Target, a BrnT family toxin from Sessilibacter corallicola: MSVEDLEFEWDEDKNTVNIFKHGIDFWDAIYIWSDPIRQERYDIEHSNSNEDRWQTIGVSRFGVLMVVYTDKVNFEESDIRIISARKAESHEVKQYQTMTYSNGAML

Starting nanobody (both chains are numbered sequentially): QVQLVESGGGLVQAGDSLRLSCAASGRTSSLAAMAWFRQAPGKEREFVAAINARYGSTYYADSVRGRFTISKDNAKNTVNLRMNSLKSEDTAIYYCAASTQFNSNQVGLPSFYQYWGQGTQVTVSS

Co-folded model of the target and the binder:
């Protein structure tokens, strides 16, 4: 499934903060969903019965990004809500390149 | 936790079709990957097929590509394996597996999966 098949949303104020802090616009981050080897894991620490959070890593025109998102926003038609996006750290880039990002702490 | 229960195994003739089902229960919204593995007597457990539980992409072992189809019914939290053109070499115990992670390079590895069913026997006679 590619970026054209999904609907994205976010809080505009959070995107402004994200650009200031990380230099990444959420509009650019969504294109990691077109990465055929995008890797993801369930975020057990920040998920609860009302919200499933996910961590995903994929390549964009700005390099490898780490994106935190949630799906199933209440009363919205959107598929994905972006929470934060940043360039991957060097150890995360290594995990992406070796296809091991999904080996974090598990349930 | 997640529990997986397979069904649909049995004895069939070579050339027949068979449909296996895997019902998932518990915290199923945390699942990112589901798969089928199989183990024949005297052999190692081998990968059959996997599906991205969230986005639907599918992956197949070379030995079954074109004959087997994995699919997911989100409303029922079930994963199905439709097996066409069965051969005696397909005789095995078939296991359903699930993971809270997705990585296309690792979906064929048993160690990638945290949850396993008890298995269902498929026997293909000539």
């Amino acid at each position: 499934m590619s970026v054209e098949d999904l609907e994205f949303e976010w809080d505009e104020d959070k995107n402004t903060v994200n650009i200031f802090k990380h230099g990444i616009d959420f509009w650019d981050a969504i294109y990691i969903w077109s990465d055929p080897i995008r890797q993801e894991r369930y975020d057990i620490e920040h998920s609860n019965s009302n919200e499933d959070r996910w961590q995903t890593i994929g390549v964009s025109r700005f390099g490898v990004l780490m994106v935190v998102y949630t799906d199933k926003v209440n009363f919205e038609e959107s598929d994905i809500r972006i929470i934060s996006a940043r360039k991957a750290e060097s150890h995360e880039v290594k995990q992406y390149q070796t296809m091991t990002y999904s080996n974090g702490a598990m349930l | 936790q997640v529990q997986l229960v397979e069904s649909g195994g049995g004895l069939v003739q070579a050339g027949d079709s068979l449909r296996l089902s895997c019902a998932a229960s518990g915290r199923t919204s945390s699942l990112a990957a589901m798969a089928w593995f199989r183990q024949a007597p005297g052999k190692e457990r081998e990968f059959v097929a996997a599906i991205n539980a969230r986005y639907g992409s599918t992956y197949y072992a070379d030995s079954v590509r074109g004959r087997f189809t994995i699919s997911k019914d989100n409303a029922k939290n079930t994963v199905n394996l439709r097996m066409n053109s069965l051969k005696s070499e397909d005789t095995a115990i078939y296991y359903c597996a699930a993971s809270t992670q997705f990585n296309s390079n690792q979906v064929g590895l048993p160690s990638f999966y945290q949850y396993w069913g008890q298995g269902t026997q498929v026997t293909v006679s000539s």

Every structure and binding outcome here is a prediction, with no experiment behind it.

## Design 1: Arg54Gln

Problem: If we introduce Arg54Gln, does predicted binding go down?

Solution: Yes, it drops sharply. The nanobody's Arg54, in CDR2, forms salt bridges with target Glu40 and Asp71, rests against Trp54 and hydrogen bonds to Tyr69. Shorter, neutral glutamine probably cannot serve that acidic site, and the variant has no reliable pose.

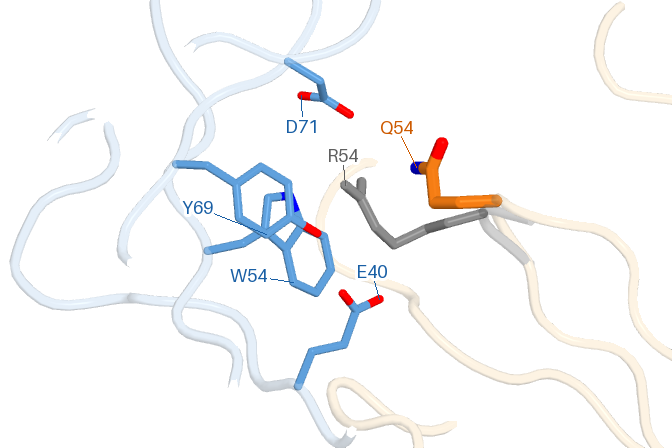
Arg54Gln overlaid on the earlier pose, with the old side chain gray, the new one orange, and target Glu40, Trp54, Tyr69 and Asp71 blue. Throughout, dashed lines are the polar contacts of just the one model drawn; the discussion ignores those that don't recur across predictions.

## Design 2: Arg27Tyr, Arg54Pro, Gln101Glu

Problem: Is this variant predicted to bind worse than the best design so far?

Solution: Yes, far worse, with no convincing placement. Originally, Arg27 in CDR1 hydrogen bonds to target Tyr42, and Gln101 in CDR3 to the backbone of target Asn103. Losing Arg54's charge could explain the result, but the three effects cannot be separated.

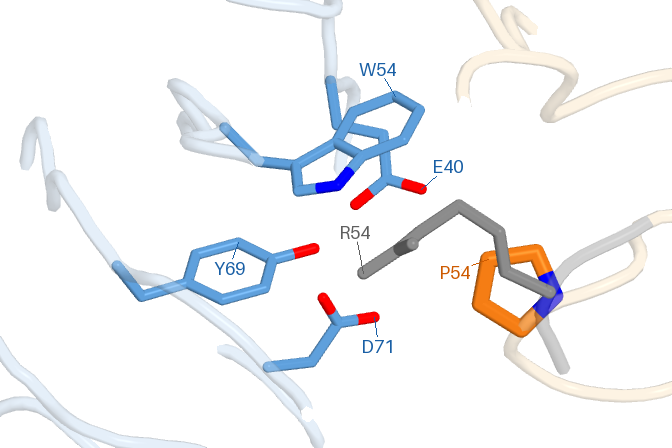
Arg54Pro overlaid on the earlier pose near target Glu40 and Asp71.

## Design 3: Ser30Ile, Phe102Leu

Problem: Is this pair a predicted improvement?

Solution: No, a large step backward, and the pose is uncertain. Ser30 lies against target Tyr42, while Phe102 pairs backbone to backbone with target Glu40. Leucine could make that same bond, so crowding at 30 or loss of the ring may be responsible.

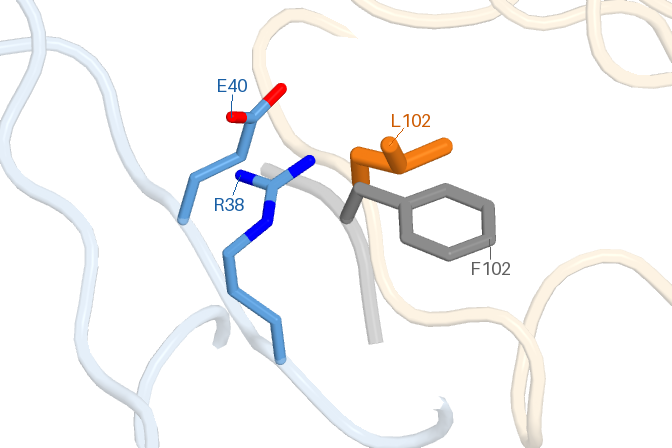
Phe102Leu beside target Arg38 and Glu40.

## Design 4: Phe102Asn, Phe112Leu

Problem: Do these CDR3 substitutions lower predicted binding?

Solution: Yes, steeply, leaving no dependable pose. Phe102 supplies the backbone bond to target Glu40, whereas Phe112 has no consistent contact. Either ring might help shape the loop.

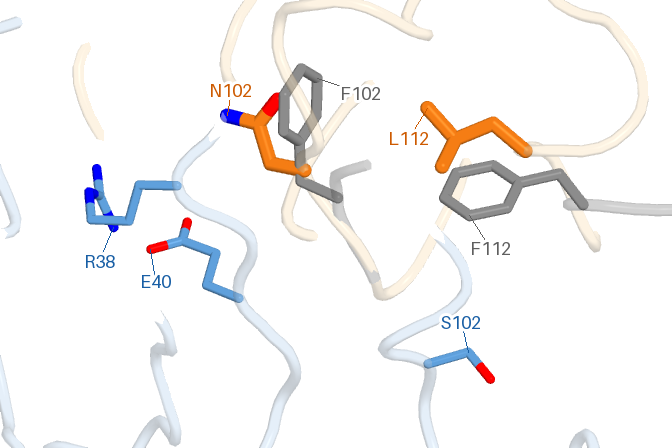
Phe102Asn and Phe112Leu with target Arg38, Glu40 and Ser102.

## Design 5: Tyr55Phe

Problem: Is Tyr55Phe expected to bind worse than the best design so far?

Solution: No, better, and it carries forward. Tyr55 in CDR2 touches target Met1 and hydrogen bonds to Trp33 and Tyr69. Phenylalanine gives up those bonds but nestles among target Met1, Leu6, Trp33, Arg38 and Ile80. This largely hydrophobic pocket seems to prefer a ring without a hydroxyl.

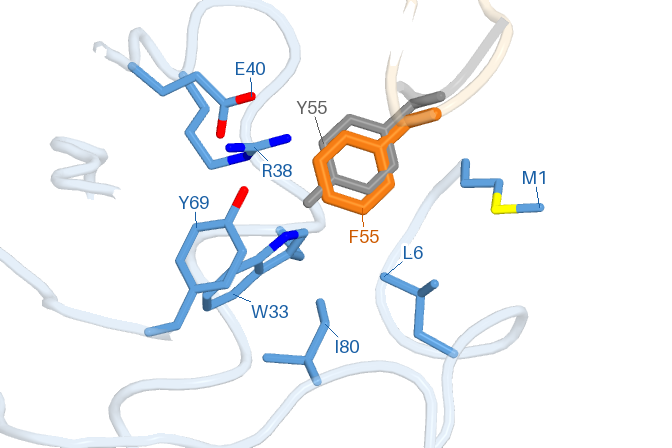
Tyr55Phe among target Met1, Leu6, Trp33, Tyr69 and Ile80.

## Design 6: Gln106Glu

Problem: Does Gln106Glu improve predicted binding?

Solution: No, it is roughly equal and is not kept. Gln106 hydrogen bonds to the backbone of target Met99, while glutamate only grazes target Thr100. The pose shifts and Arg27 loses its bond to target Tyr42, at surprisingly little cost.

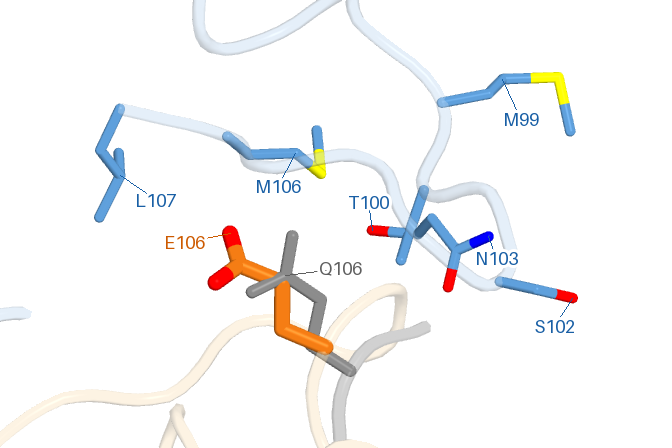
Gln106Glu near target Met99 and Thr100.

## Design 7: Phe55Tyr, Asn103Ser

Problem: If we make both substitutions, does predicted binding fall?

Solution: Yes, a long way. Tyrosine regains a hydrogen bond to target Trp33 but loses contact with Arg38 and Ile80. Serine keeps asparagine's bond to the backbone of target Met99 but no longer packs against Gln39 or Met99. Thinner packing at both sites may contribute.

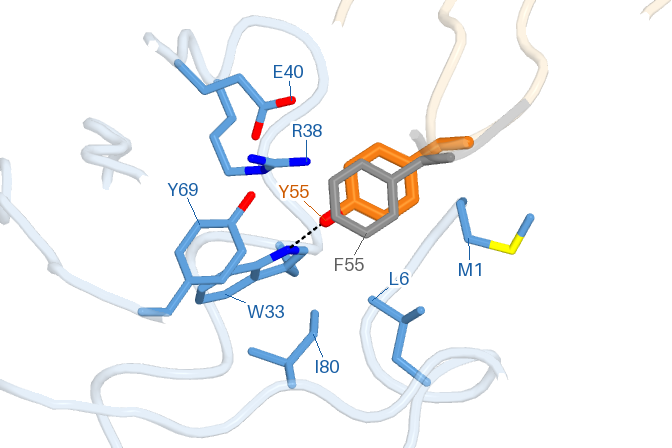
Phe55Tyr among target Leu6, Trp33, Arg38 and Ile80.

## Design 8: Leu31Pro, Phe112Tyr

Problem: Is this variant a weaker predicted binder than the best design so far?

Solution: Yes, much weaker, with no trustworthy pose. Leu31 only brushes target Trp54, and Phe112 now touches target Ser102. Such light contacts explain little, though proline could distort CDR1.

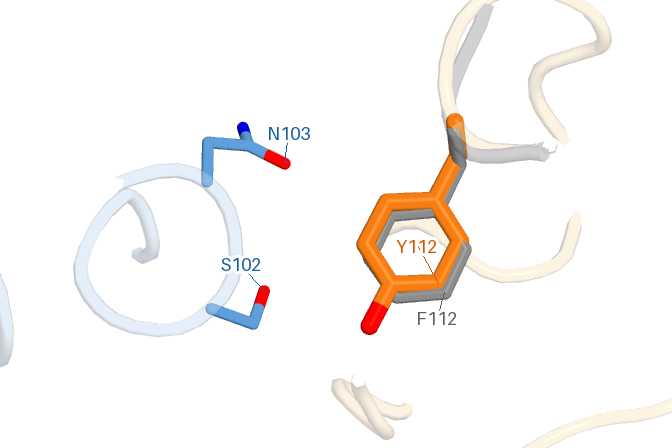
Phe112Tyr overlaid on the earlier pose near target Ser102 and Asn103.

## Design 9: Gln101Leu

Problem: Is Gln101Leu predicted to be an improvement?

Solution: No, a major setback. Gln101 lies against target Arg41 and hydrogen bonds to the backbone of target Ser102 and Asn103. Leucine touches these and reaches Gly104 and Ala105, but makes no hydrogen bonds. The site apparently wants a polar partner more than extra packing.

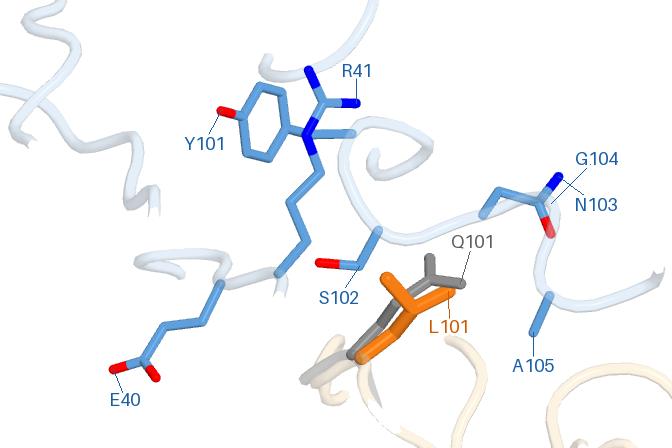
Gln101Leu beside target Arg41, Ser102 and Asn103.

## Design 10: Gln101Glu, Asn105Arg

Problem: Does this pair weaken predicted binding?

Solution: No, it goes up, and both substitutions carry forward. Glu101 trades glutamine's backbone bonds for a salt bridge with target Arg41. Arg105 keeps asparagine's contact with target Met99 and adds hydrogen bonds to the backbone of Tyr96 and Thr98, at a helix end where exposed carbonyls suit a positive charge. Either or both could supply the gain.

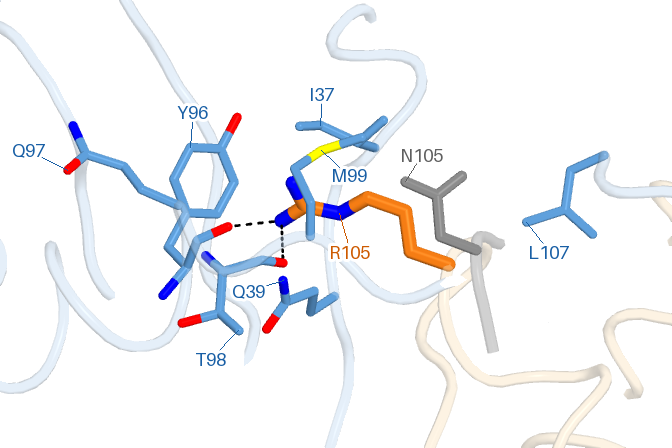
Asn105Arg near target Tyr96, Thr98 and Met99.

## Design 11: Ala32Leu, Asn103Glu, Arg105Met

Problem: Is this trio expected to bind worse than the best design so far?

Solution: Yes, far worse, and its placement is unresolved. Ala32 sits against target Trp54 and Asn103 against target Gln39, where larger side chains may not fit. Methionine also cannot reproduce Arg105's hydrogen bonds. Any of these could matter.

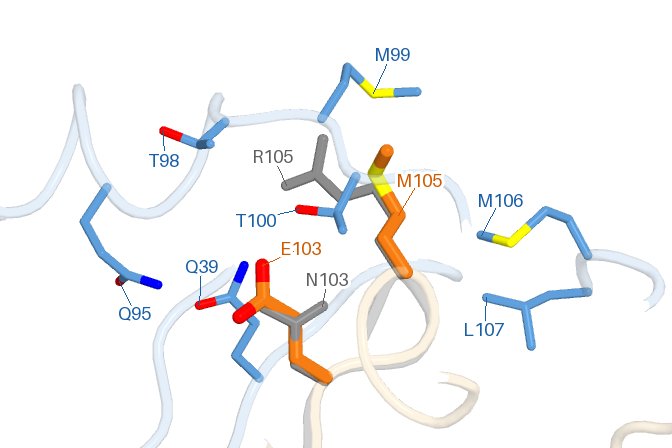
Arg105Met and Asn103Glu overlaid on the earlier pose near target Gln39, Thr98 and Met99.

## Design 12: Pro110Glu

Problem: Does Pro110Glu raise predicted binding?

Solution: No, it is about level and is not kept. Neither side chain makes lasting target contact from this CDR3 position, which probably explains the tolerance.

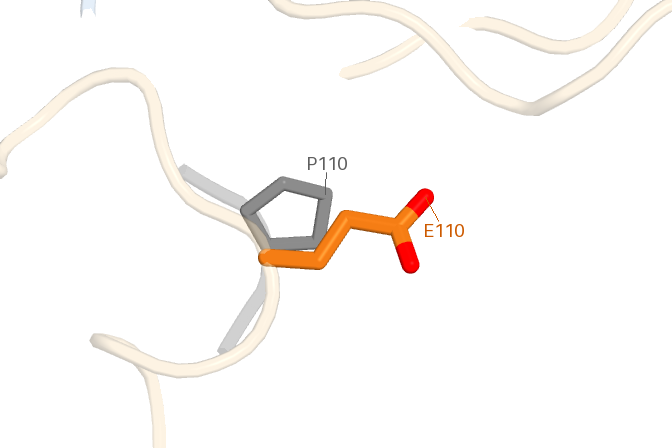
Pro110Glu, with no target residue close enough to draw.

## Design 13: Gly56Asp, Leu109Ser

Problem: If we introduce this pair, does predicted binding go down?

Solution: No, it holds steady, and the best design so far stands. Position 56 in CDR2 makes no regular target contact as glycine or aspartate. Serine gives up Leu109's packing against target Thr100 and Ser102.

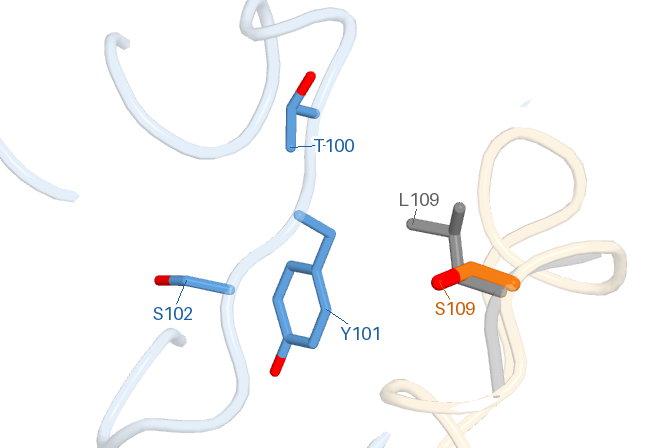
Leu109Ser near target Thr100 and Ser102.

## Design 14: Leu109Ser

Problem: Is Leu109Ser alone predicted to bind worse?

Solution: No, it is equivalent, and is not adopted. The contacts with target Thr100 and Ser102 vanish again, as does a salt bridge between nanobody Arg27 and target Asp52. Leucine's packing appears dispensable.

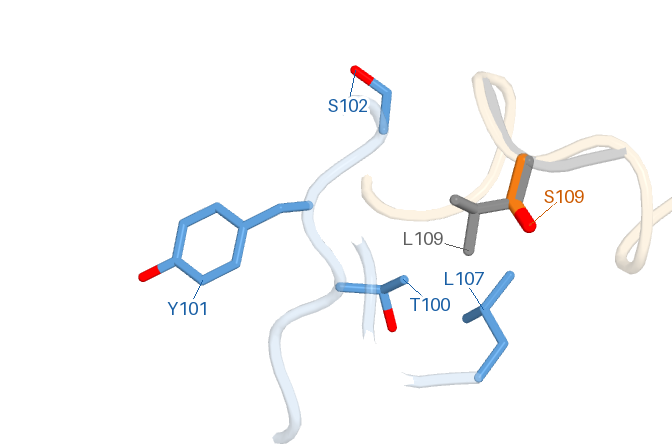
Leu109Ser with target Thr100, Ser102 and Leu107.

## Design 15: Gly56Asp, Pro110Glu

Problem: Are these two acidic substitutions a predicted improvement?

Solution: No, roughly equal, so neither is kept. Asp56 just skims target Met1, and Glu110, like the proline, finds no steady partner.

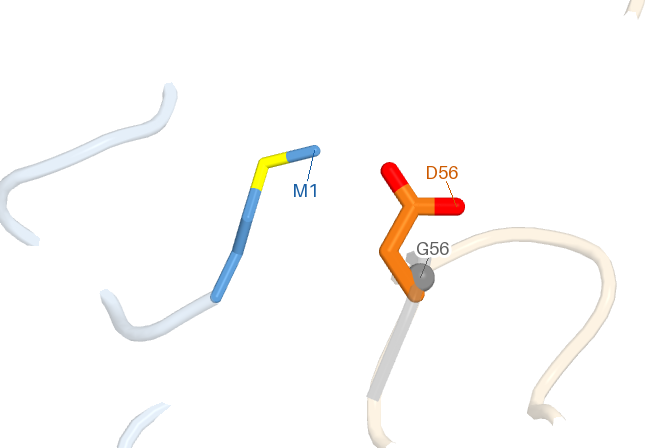
Gly56Asp near target Met1.

## Design 16: Ser29Asp, Ser30Asn, Ser104Ile

Problem: Does replacing these three serines reduce predicted binding?

Solution: Yes, severely, and no clear pose emerges. Ser29 hydrogen bonds to target Asp52, which could repel an aspartate. Ser30 lies against target Tyr42, and Ser104 grazes Pro36, Ile37 and Leu107, so added bulk is another possible cause.

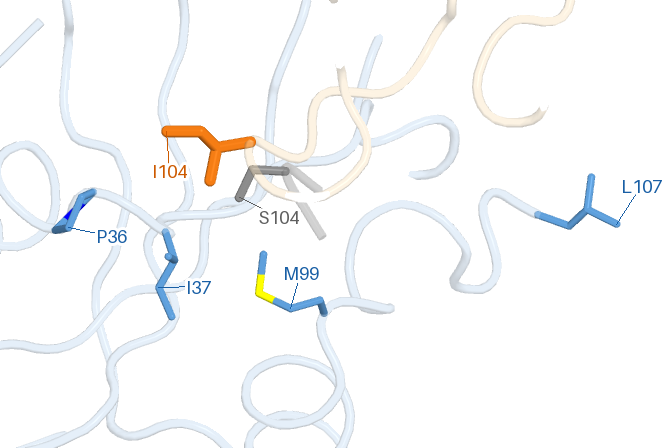
Ser104Ile near target Pro36, Ile37 and Leu107.

## Design 17: Gly56Asp, Ser57Gly, Leu109Ser

Problem: Is this variant expected to bind worse than the best design so far?

Solution: No, better, and all three substitutions are kept. Asp56 now packs against target Met1 and hydrogen bonds to its backbone, while Ser109 again sheds leucine's contacts. Only Ser57Gly distinguishes this from design 13, yet neither residue at 57 steadily touches the target. Glycine's flexibility may let Asp56 reach its partner.

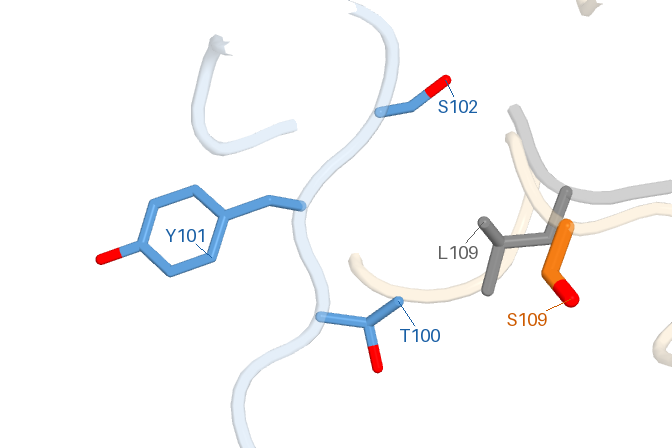
Leu109Ser beside target Thr100, Tyr101 and Ser102.

## Design 18: Arg27Ile, Ser30Phe, Arg54Tyr

Problem: Do these substitutions improve predicted binding?

Solution: No, they are a big step backward, with no credible pose. Arg27 bonds to target Tyr42, Asp52 and the Asn48 backbone, which isoleucine's side chain cannot do. Phenylalanine may crowd target Tyr42, and tyrosine cannot replace Arg54's salt bridges. Their separate costs are unknown.

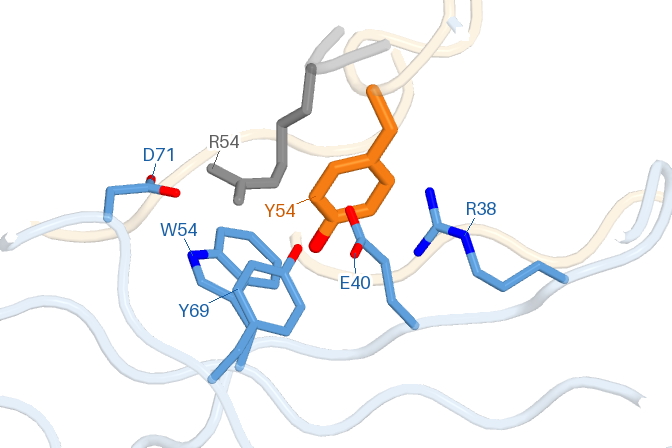
Arg54Tyr overlaid on the earlier pose near target Glu40, Trp54 and Asp71.

## What the target wants

The overall best is design 17, carrying Tyr55Phe, Gly56Asp, Ser57Gly, Gln101Glu, Asn105Arg and Leu109Ser. It is predicted to bind far better than the start, with a confidently modelled interface.

Final sequence: QVQLVESGGGLVQAGDSLRLSCAASGRTSSLAAMAWFRQAPGKEREFVAAINARFDGTYYADSVRGRFTISKDNAKNTVNLRMNSLKSEDTAIYYCAASTEFNSRQVGSPSFYQYWGQGTQVTVSS

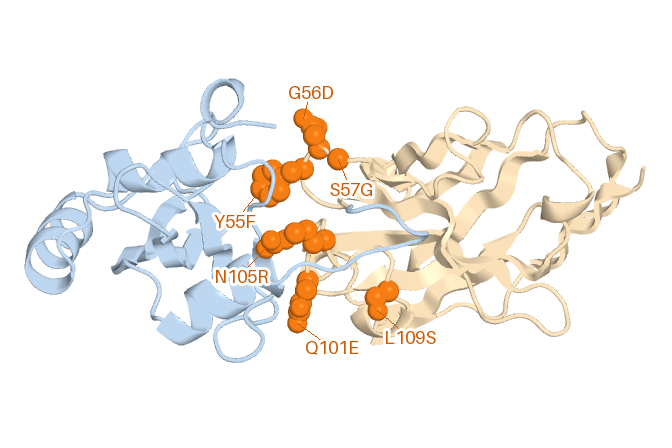
The final complex, target pale blue and nanobody pale orange, with side chains changed from the start as orange spheres.

In CDR2, the predictions favor arginine at 54 to meet target Glu40 and Asp71, and phenylalanine at 55 for the pocket around target Leu6, Trp33 and Ile80. Aspartate at 56 reaches target Met1 best with glycine at 57.

In CDR3, they favor glutamate at 101 facing target Arg41 together with arginine at 105 for the backbone of target residues 96 to 98. Nanobody Thr100 and Phe102 pair with the backbone of the target strand at Tyr42 and Glu40, and Asn103 meets target Gln39. Positions 106, 109 and 110 tolerate the substitutions tried.

In CDR1, the best design retains Arg27 and Ser29 by target Asp52, and small residues at 30 and 32 against target Tyr42 and Trp54.

The predictions argue most directly against losing the arginine at 54 or placing leucine at 101. Enlarging 30 or 32 and replacing Phe102 also look risky, although those changes are only seen in combination with others.